Scientist: The target is a MerR family DNA-binding transcriptional regulator, with this sequence: MKLRRSPGANGNEMMNTVTTSNNLEDHEITYRIGELSSEFDVTLRTLRFYEDKELLFPKRVGNTRLYSRADRARLKLILLGKRVGLSLQDVKELLSLYDAKGDNRRQLGAAVQKGEQQMSVLVRQRESVEKAIAELNDTLGKLRSLIAEKEK

The starting minibinder is: MKNLKDALEYMRYLVSHPEEIPDPDERFEAEFEAMDIVLKIAKELGIDDDETYEILRQIDREAEEYLKEQ

Structure prediction before any mutation:
């Protein structure tokens, strides 16, 4: 099985492609699945899942999946949304704004509103955890004082 | 290759033993091939893709725990 990717194959095929853009440096950059997996600490199954959900759009060149700069940016947004607690549907909507060059002010406003709602959720969660920590510290102080009294 | 149970066990073995295929590019390709087999057999059994991906994610979590203990 001789399907190994050699160093000489990493960019020449893309340099031969004619596009509508004259900006070659952005056009040449692709990522292999191992590079994205390593950079973002995600499994191959996760990358395949996002592909099947139409969140990532790699191109196949031979037996190799090549991810674009746009795909890398999409993955960053997906992982950000996951980290802050957005649903997959919310993330898909944000990605549609990212992909569309003709932005819609109403769509942008809806995205901001959704983000602000999630920020409020996160702030309330932080305040709840901080309150619980304070209550535990107080209880521990009382328990330590009781222990100290019994040792005398 | 045979049935869903065997395909899932092979997938579990691959992700838990990265040393079996030291070249990361070969290892990733082998994992994709194994995953495609699991998805195909699961679909033939009437299991939808979302359910199959949940099983695969559980395999990832189990393998991560196993490798941390090694």
């Amino acid at each position: 099985m001789k399907l190994r990717r050699s160093p000489g194959a990493n960019g020449n095929e893309m340099m031969n492609t004619v596009t509508t853009s004259n900006n070659l440096e952005d056009h040449e950059i692709t990522y292999r699945i191992g590079e994205l997996s390593s950079e973002f600490d995600v499994t191959l199954r996760t990358l395949r899942f996002y592909e099947d959900k139409e969140l990532l759009f790699p191109k196949r060149v031979g037996n190799t999946r090549l991810y674009s700069r746009a795909d890398r940016a999409r993955l960053k947004l997906i992982l950000l949304g996951k980290r802050v607690g957005l649903s997959l549907q919310d993330v898909k909507e944000l990605l549609s704004l990212y992909d569309a060059k003709g932005d819609n002010r109403r769509q942008l406003g809806a995205a901001v509103q959704k983000g602000e709602q999630q920020m409020s959720v996160l702030v309330r969660q932080r305040e709840s955890v901080e309150k619980a920590i304070a209550e535990l510290n107080d209880t521990l102080g009382k328990l330590r004082s009781l222990i100290a009294e019994k040792e005398k | 290759m045979k049935n869903l149970k065997d395909a899932l066990e092979y997938m579990r073995y691959l992700v838990s033993h990265p040393e079996e295929i030291p070249d990361p590019d070969e290892r990733f390709e082998a994992e994709f091939e194994a995953m495609d087999i699991v998805l195909k057999i699961a679909k033939e059994l009437g299991i939808d893709d979302d359910e199959t991906y949940e099983i695969l994610r559980q395999i990832d979590r189990e393998a991560e725990e196993y490798l941390k203990e090694q």

All structures and binding outcomes here are computed predictions, not laboratory measurements.

What does R57F, in the binder's third helix, do?

Colleague: It scores far above the start and becomes the running best. Arginine only grazes target F49, whereas phenylalanine lies against target R45, T46 and F49. The ring probably covers their nonpolar parts while removing a positive charge near R45.

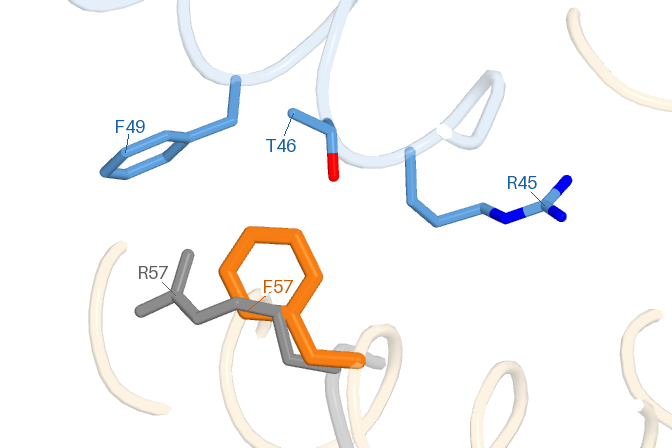
R57F beside target R45, T46 and F49, with the old side chain gray, the new one orange and target residues blue. The close-ups each come from a single predicted structure, whose polar contacts are dashed; a bond that most other predictions lack is treated as absent in the text.

Scientist: What about F57I at the same position?

Colleague: It is predicted to bind much more weakly, so F57 stays. Isoleucine loses target F49 and only brushes R45 and T46, suggesting that hydrophobicity without the ring's reach is insufficient.

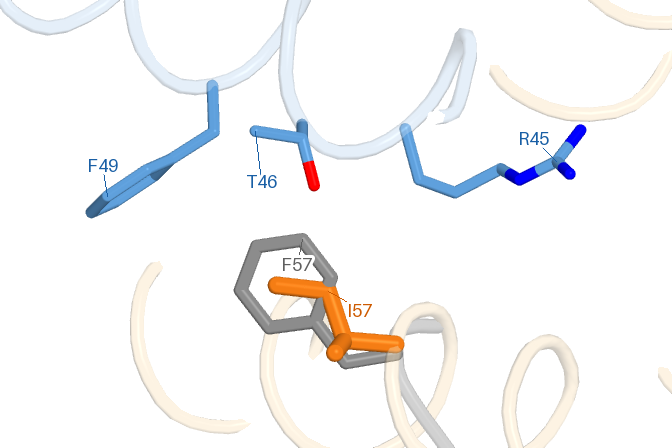
F57I with target R45, T46 and F49.

Scientist: How does F32E, in the second helix, fare?

Colleague: The calculation favors it, and it joins R57F in the running best. Phenylalanine touches target I33, R48 and R65; glutamate keeps I33 and forms a salt bridge with R65, plausibly suiting this basic patch. Elsewhere, binder Y53 gains a hydrogen bond to the target's R48 backbone, while binder M35 loses target L44.

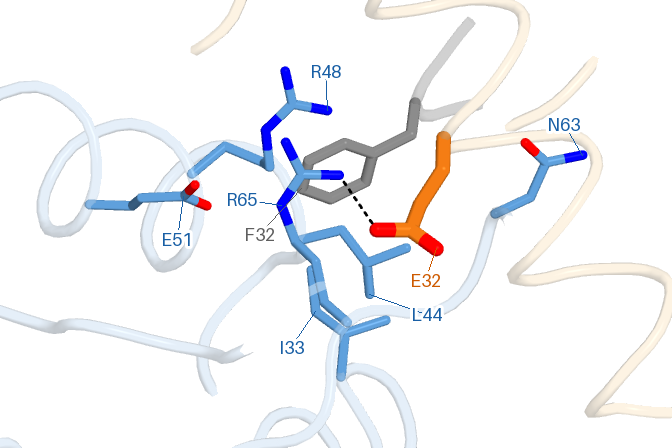
F32E among target residues including I33, R48 and R65.

Scientist: And D60E, in the third helix?

Colleague: That design is far inferior by the score, so D60 remains. Both acids touch and hydrogen-bond to target T43 and pair with target R45, so the contacts don't explain the drop. The longer side chain may fit with more strain.

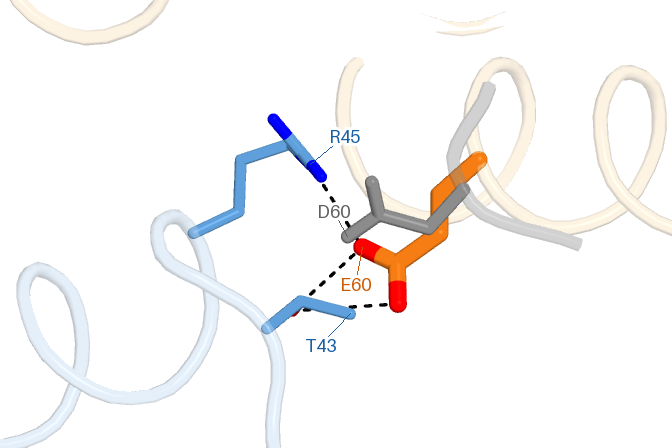
D60E with target T43 and R45.

Scientist: Back at binder position 32, what does E32W do?

Colleague: It scores about level with the running best, which keeps E32. Tryptophan retains target I33 and trades the salt bridge for packing against target R48 and R65. Binder F28 and M35 pick up target I33 and L44 respectively, while binder Y53 loses its backbone hydrogen bond. Broader packing may compensate for the lost charge pair.

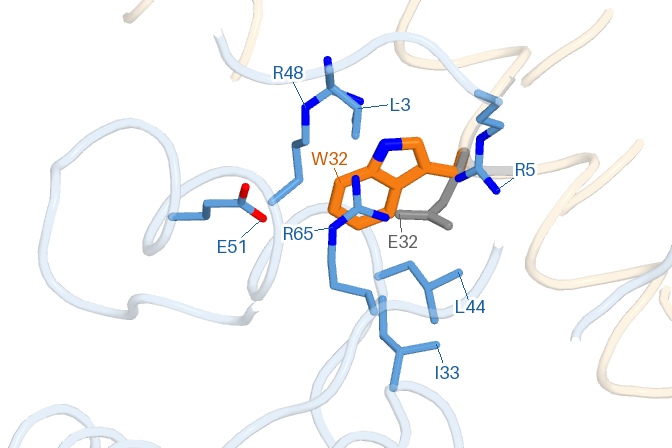
E32W near target I33, R48 and R65, with the old binder laid onto the new pose.

Scientist: What happens with F57Y?

Colleague: The calculation strongly disfavors it, and F57 is retained. Tyrosine still meets target R45, T46 and F49, although binder E32 loses target I33. These contacts hardly explain so large a penalty; perhaps the added hydroxyl is poorly accommodated.

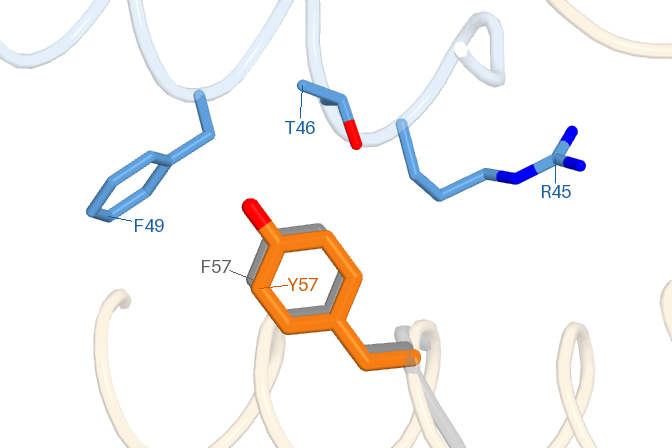
F57Y with target R45, T46 and F49.

Scientist: And Y53S, one turn earlier in that helix?

Colleague: Predicted binding is much weaker, so Y53 stays. Tyrosine rests against target R48, F49 and D52, hydrogen-bonding to D52 and the R48 backbone. Serine keeps only F49. The binder shifts, and its D50 loses a salt bridge to target K53, suggesting that tyrosine anchors this helix.

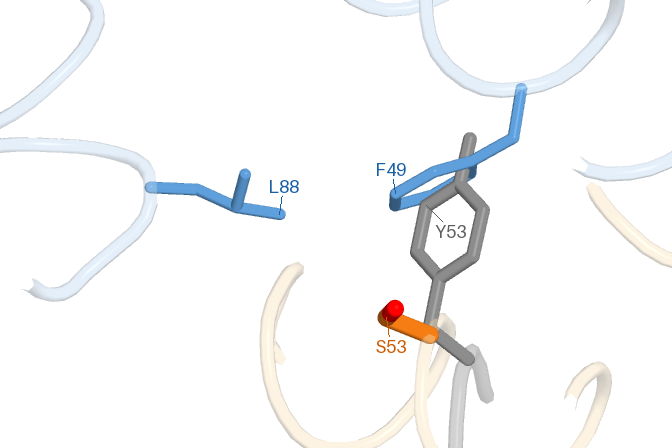
Y53S with target F49 and L88, the old binder overlaid on the new pose.

Scientist: How about F28V, in the second helix?

Colleague: This substitution is predicted to bind more tightly and is carried forward with R57F/F32E. Phenylalanine touches target G34 and L44, valine only L44, but binder E32 gains a salt bridge to target R48. The smaller side chain may let the helix settle more favorably.

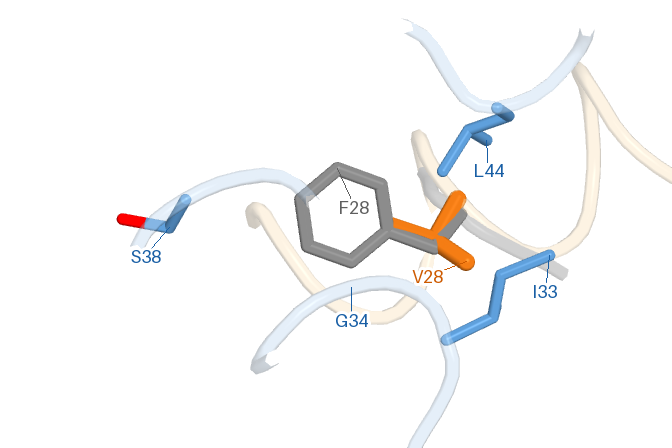
F28V with target I33, G34, S38 and L44.

Scientist: What does D25W, earlier in that helix, do?

Colleague: It scores far below the running best and is dropped. Aspartate forms a salt bridge with target R32, whereas tryptophan lies against target R32 and E35. Charge pairing seems worth more than bulk here.

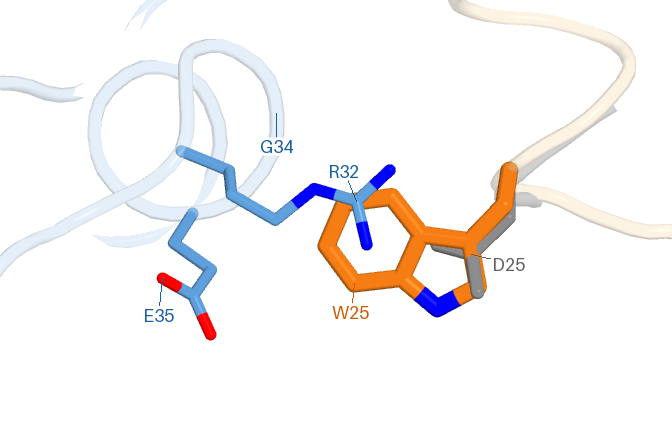
D25W with target R32, G34 and E35.

Scientist: And D36Q, farther along the second helix?

Colleague: It is heavily disfavored by the calculation, so D36 remains. Aspartate pairs with target R48, but neutral glutamine finds no lasting partner. The binder moves, and its E32 loses target I33 and R65, so the D36 salt bridge probably helps position the helix.

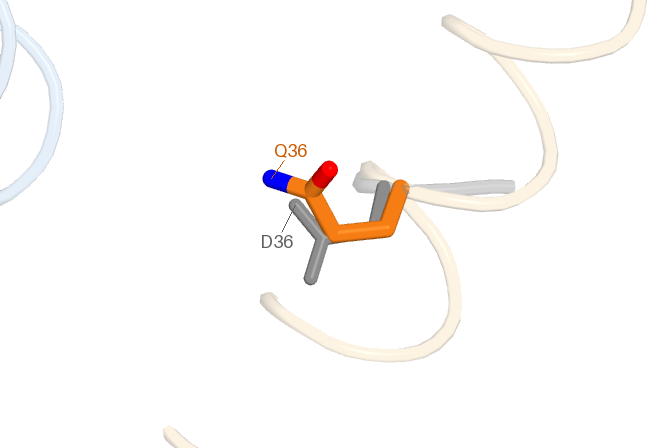
D36Q with the old binder laid onto the new pose and no target residue close enough to draw.

Scientist: What about E31R, in the same helix?

Colleague: Much weaker binding is predicted, and E31 stays. Glutamate touches target L44 and forms a salt bridge with R45. With arginine, the binder cannot be placed reliably, so repulsion from target R45 is only a plausible explanation.

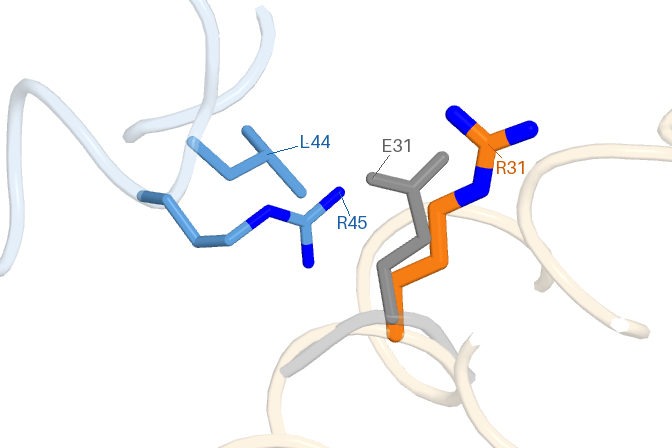
E31R with target L44 and R45.

Scientist: How does L39F, also in the second helix, compare?

Colleague: The score is essentially unchanged, and the running best keeps L39. Leucine only skims target R48 and phenylalanine makes no persistent contact, suggesting a peripheral position.

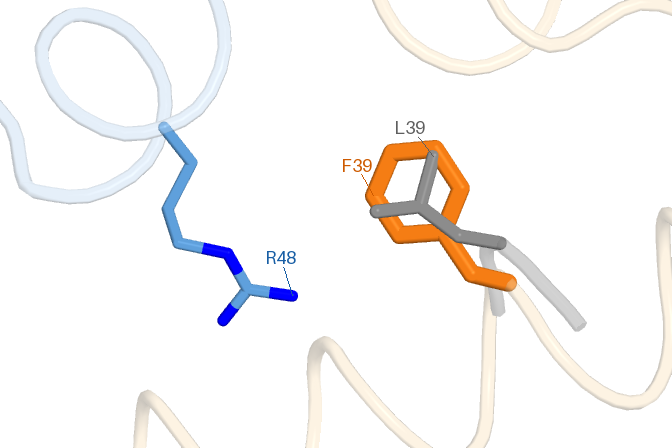
L39F with target R48.

Scientist: And M35Y, a turn earlier?

Colleague: By the score it is far inferior, so M35 is kept. In the running best, methionine nestles against target L44, R45 and R48. Tyrosine loses L44, and binder D25 loses its salt bridge to target R32. A rigid ring may fit this spot less well than a flexible chain.

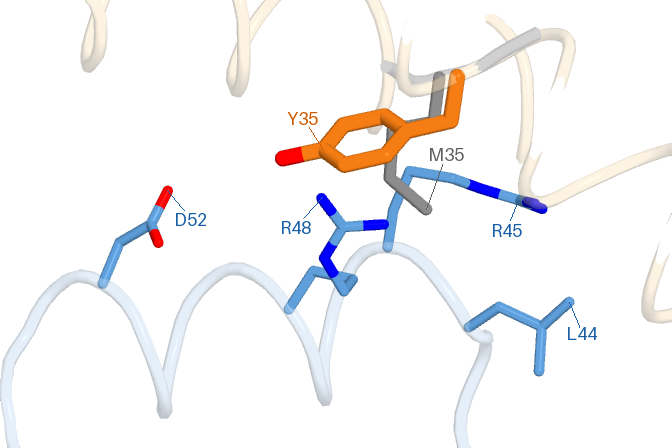
M35Y with target L44, R45, R48 and D52.

Scientist: What does F57M do in the third helix?

Colleague: It is predicted to bind far more weakly, leaving F57 in place. Methionine keeps target T46 but loses R45 and F49, and the binder repositions. It apparently cannot replace the ring's broad, flat face.

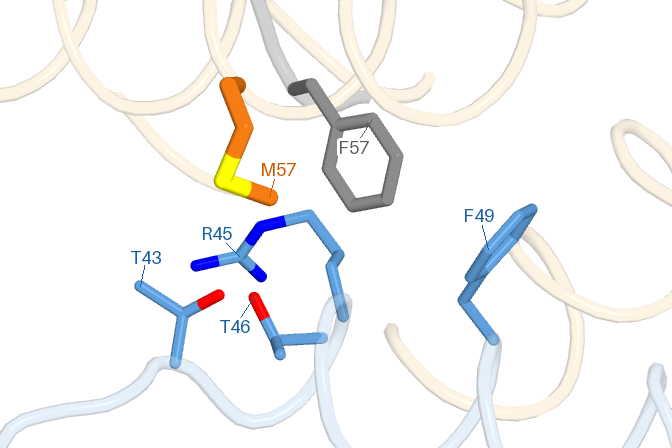
F57M with target T43, R45, T46 and F49.

Scientist: How about D60N?

Colleague: The calculation disfavors it sharply, and D60 stays. Aspartate engages target T43 and R45, but the asparagine design's placement is too uncertain to read contacts from. Given the D60E result, both charge and length probably matter.

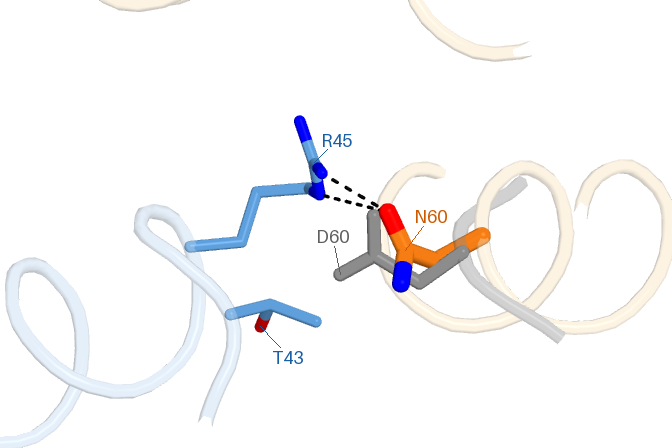
D60N with target T43 and R45.

Scientist: And E31D, in the second helix?

Colleague: It scores about the same as the running best, so E31 is retained. Either acid touches target L44 and pairs with R45, suggesting that charge matters more than length here.

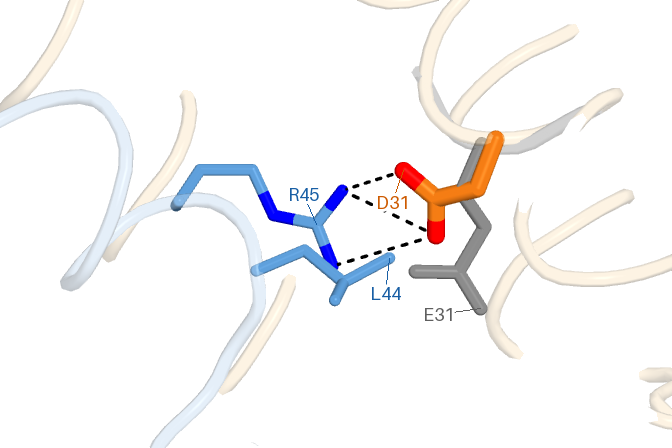
E31D with target L44 and R45.

Scientist: What happens with M35R?

Colleague: This design scores far below the running best and is set aside. Arginine gives up methionine's packing and forms a salt bridge with target D52, but sits near the positive target R48. The binder shifts, and its D36 loses that R48 partner. Repulsion and lost packing likely outweigh the new pair.

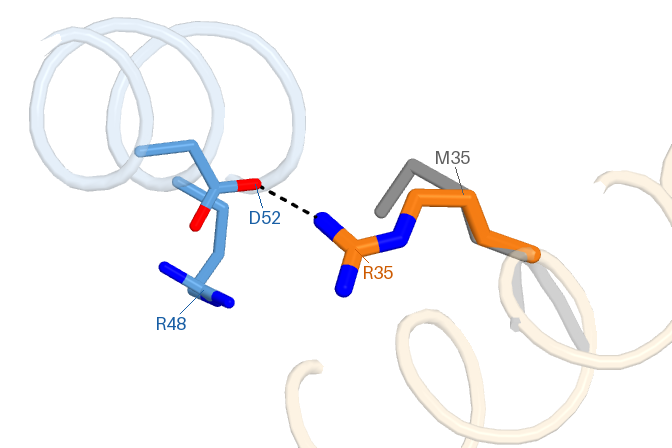
M35R with target R48 and D52, the old binder overlaid on the new pose.

Scientist: Which design is best overall?

Colleague: R57F/F32E/F28V, which scores far above the start and has a confidently predicted interface. Its sequence is: MKNLKDALEYMRYLVSHPEEIPDPDERVEAEEEAMDIVLKIAKELGIDDDETYEILFQIDREAEEYLKEQ

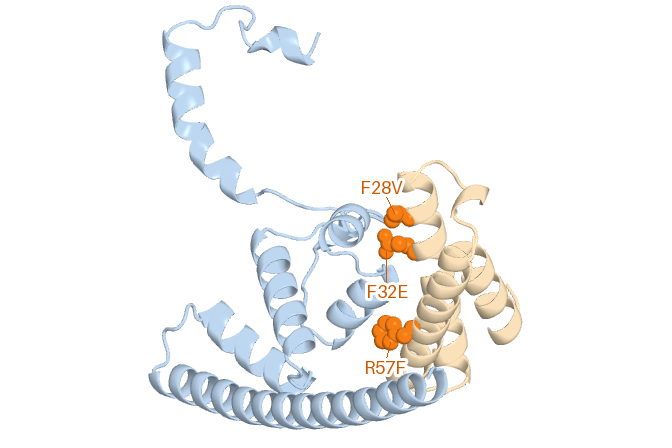
The final complex, with the target pale blue, the binder pale orange and the side chains changed by R57F/F32E/F28V as orange spheres.

Scientist: So what does this target want from a binder?

Colleague: The predictions favor acids facing the target's arginines, alongside closely fitted packing from the second and third helices. Binder D25 pairs with target R32, binder E31 and D60 with target R45, and binder D36 with target R48. Position 31 accepts either acid, while 60 favors aspartate. Binder E32 reaches target R48 and R65, though tryptophan scores similarly in the F28 background.

For packing, they favor phenylalanine at 57 against target R45, T46 and F49, tyrosine at 53 against target R48, F49 and D52, and flexible methionine at 35 against target L44, R45 and R48. Valine is preferred to phenylalanine at 28, while 39 tolerates leucine or phenylalanine.

They argue against removing the negative charge at binder 25, 31, 36 or 60, lengthening D60, shrinking Y53 to serine, putting tyrosine or arginine at 35, or replacing F57, even with something as similar as tyrosine.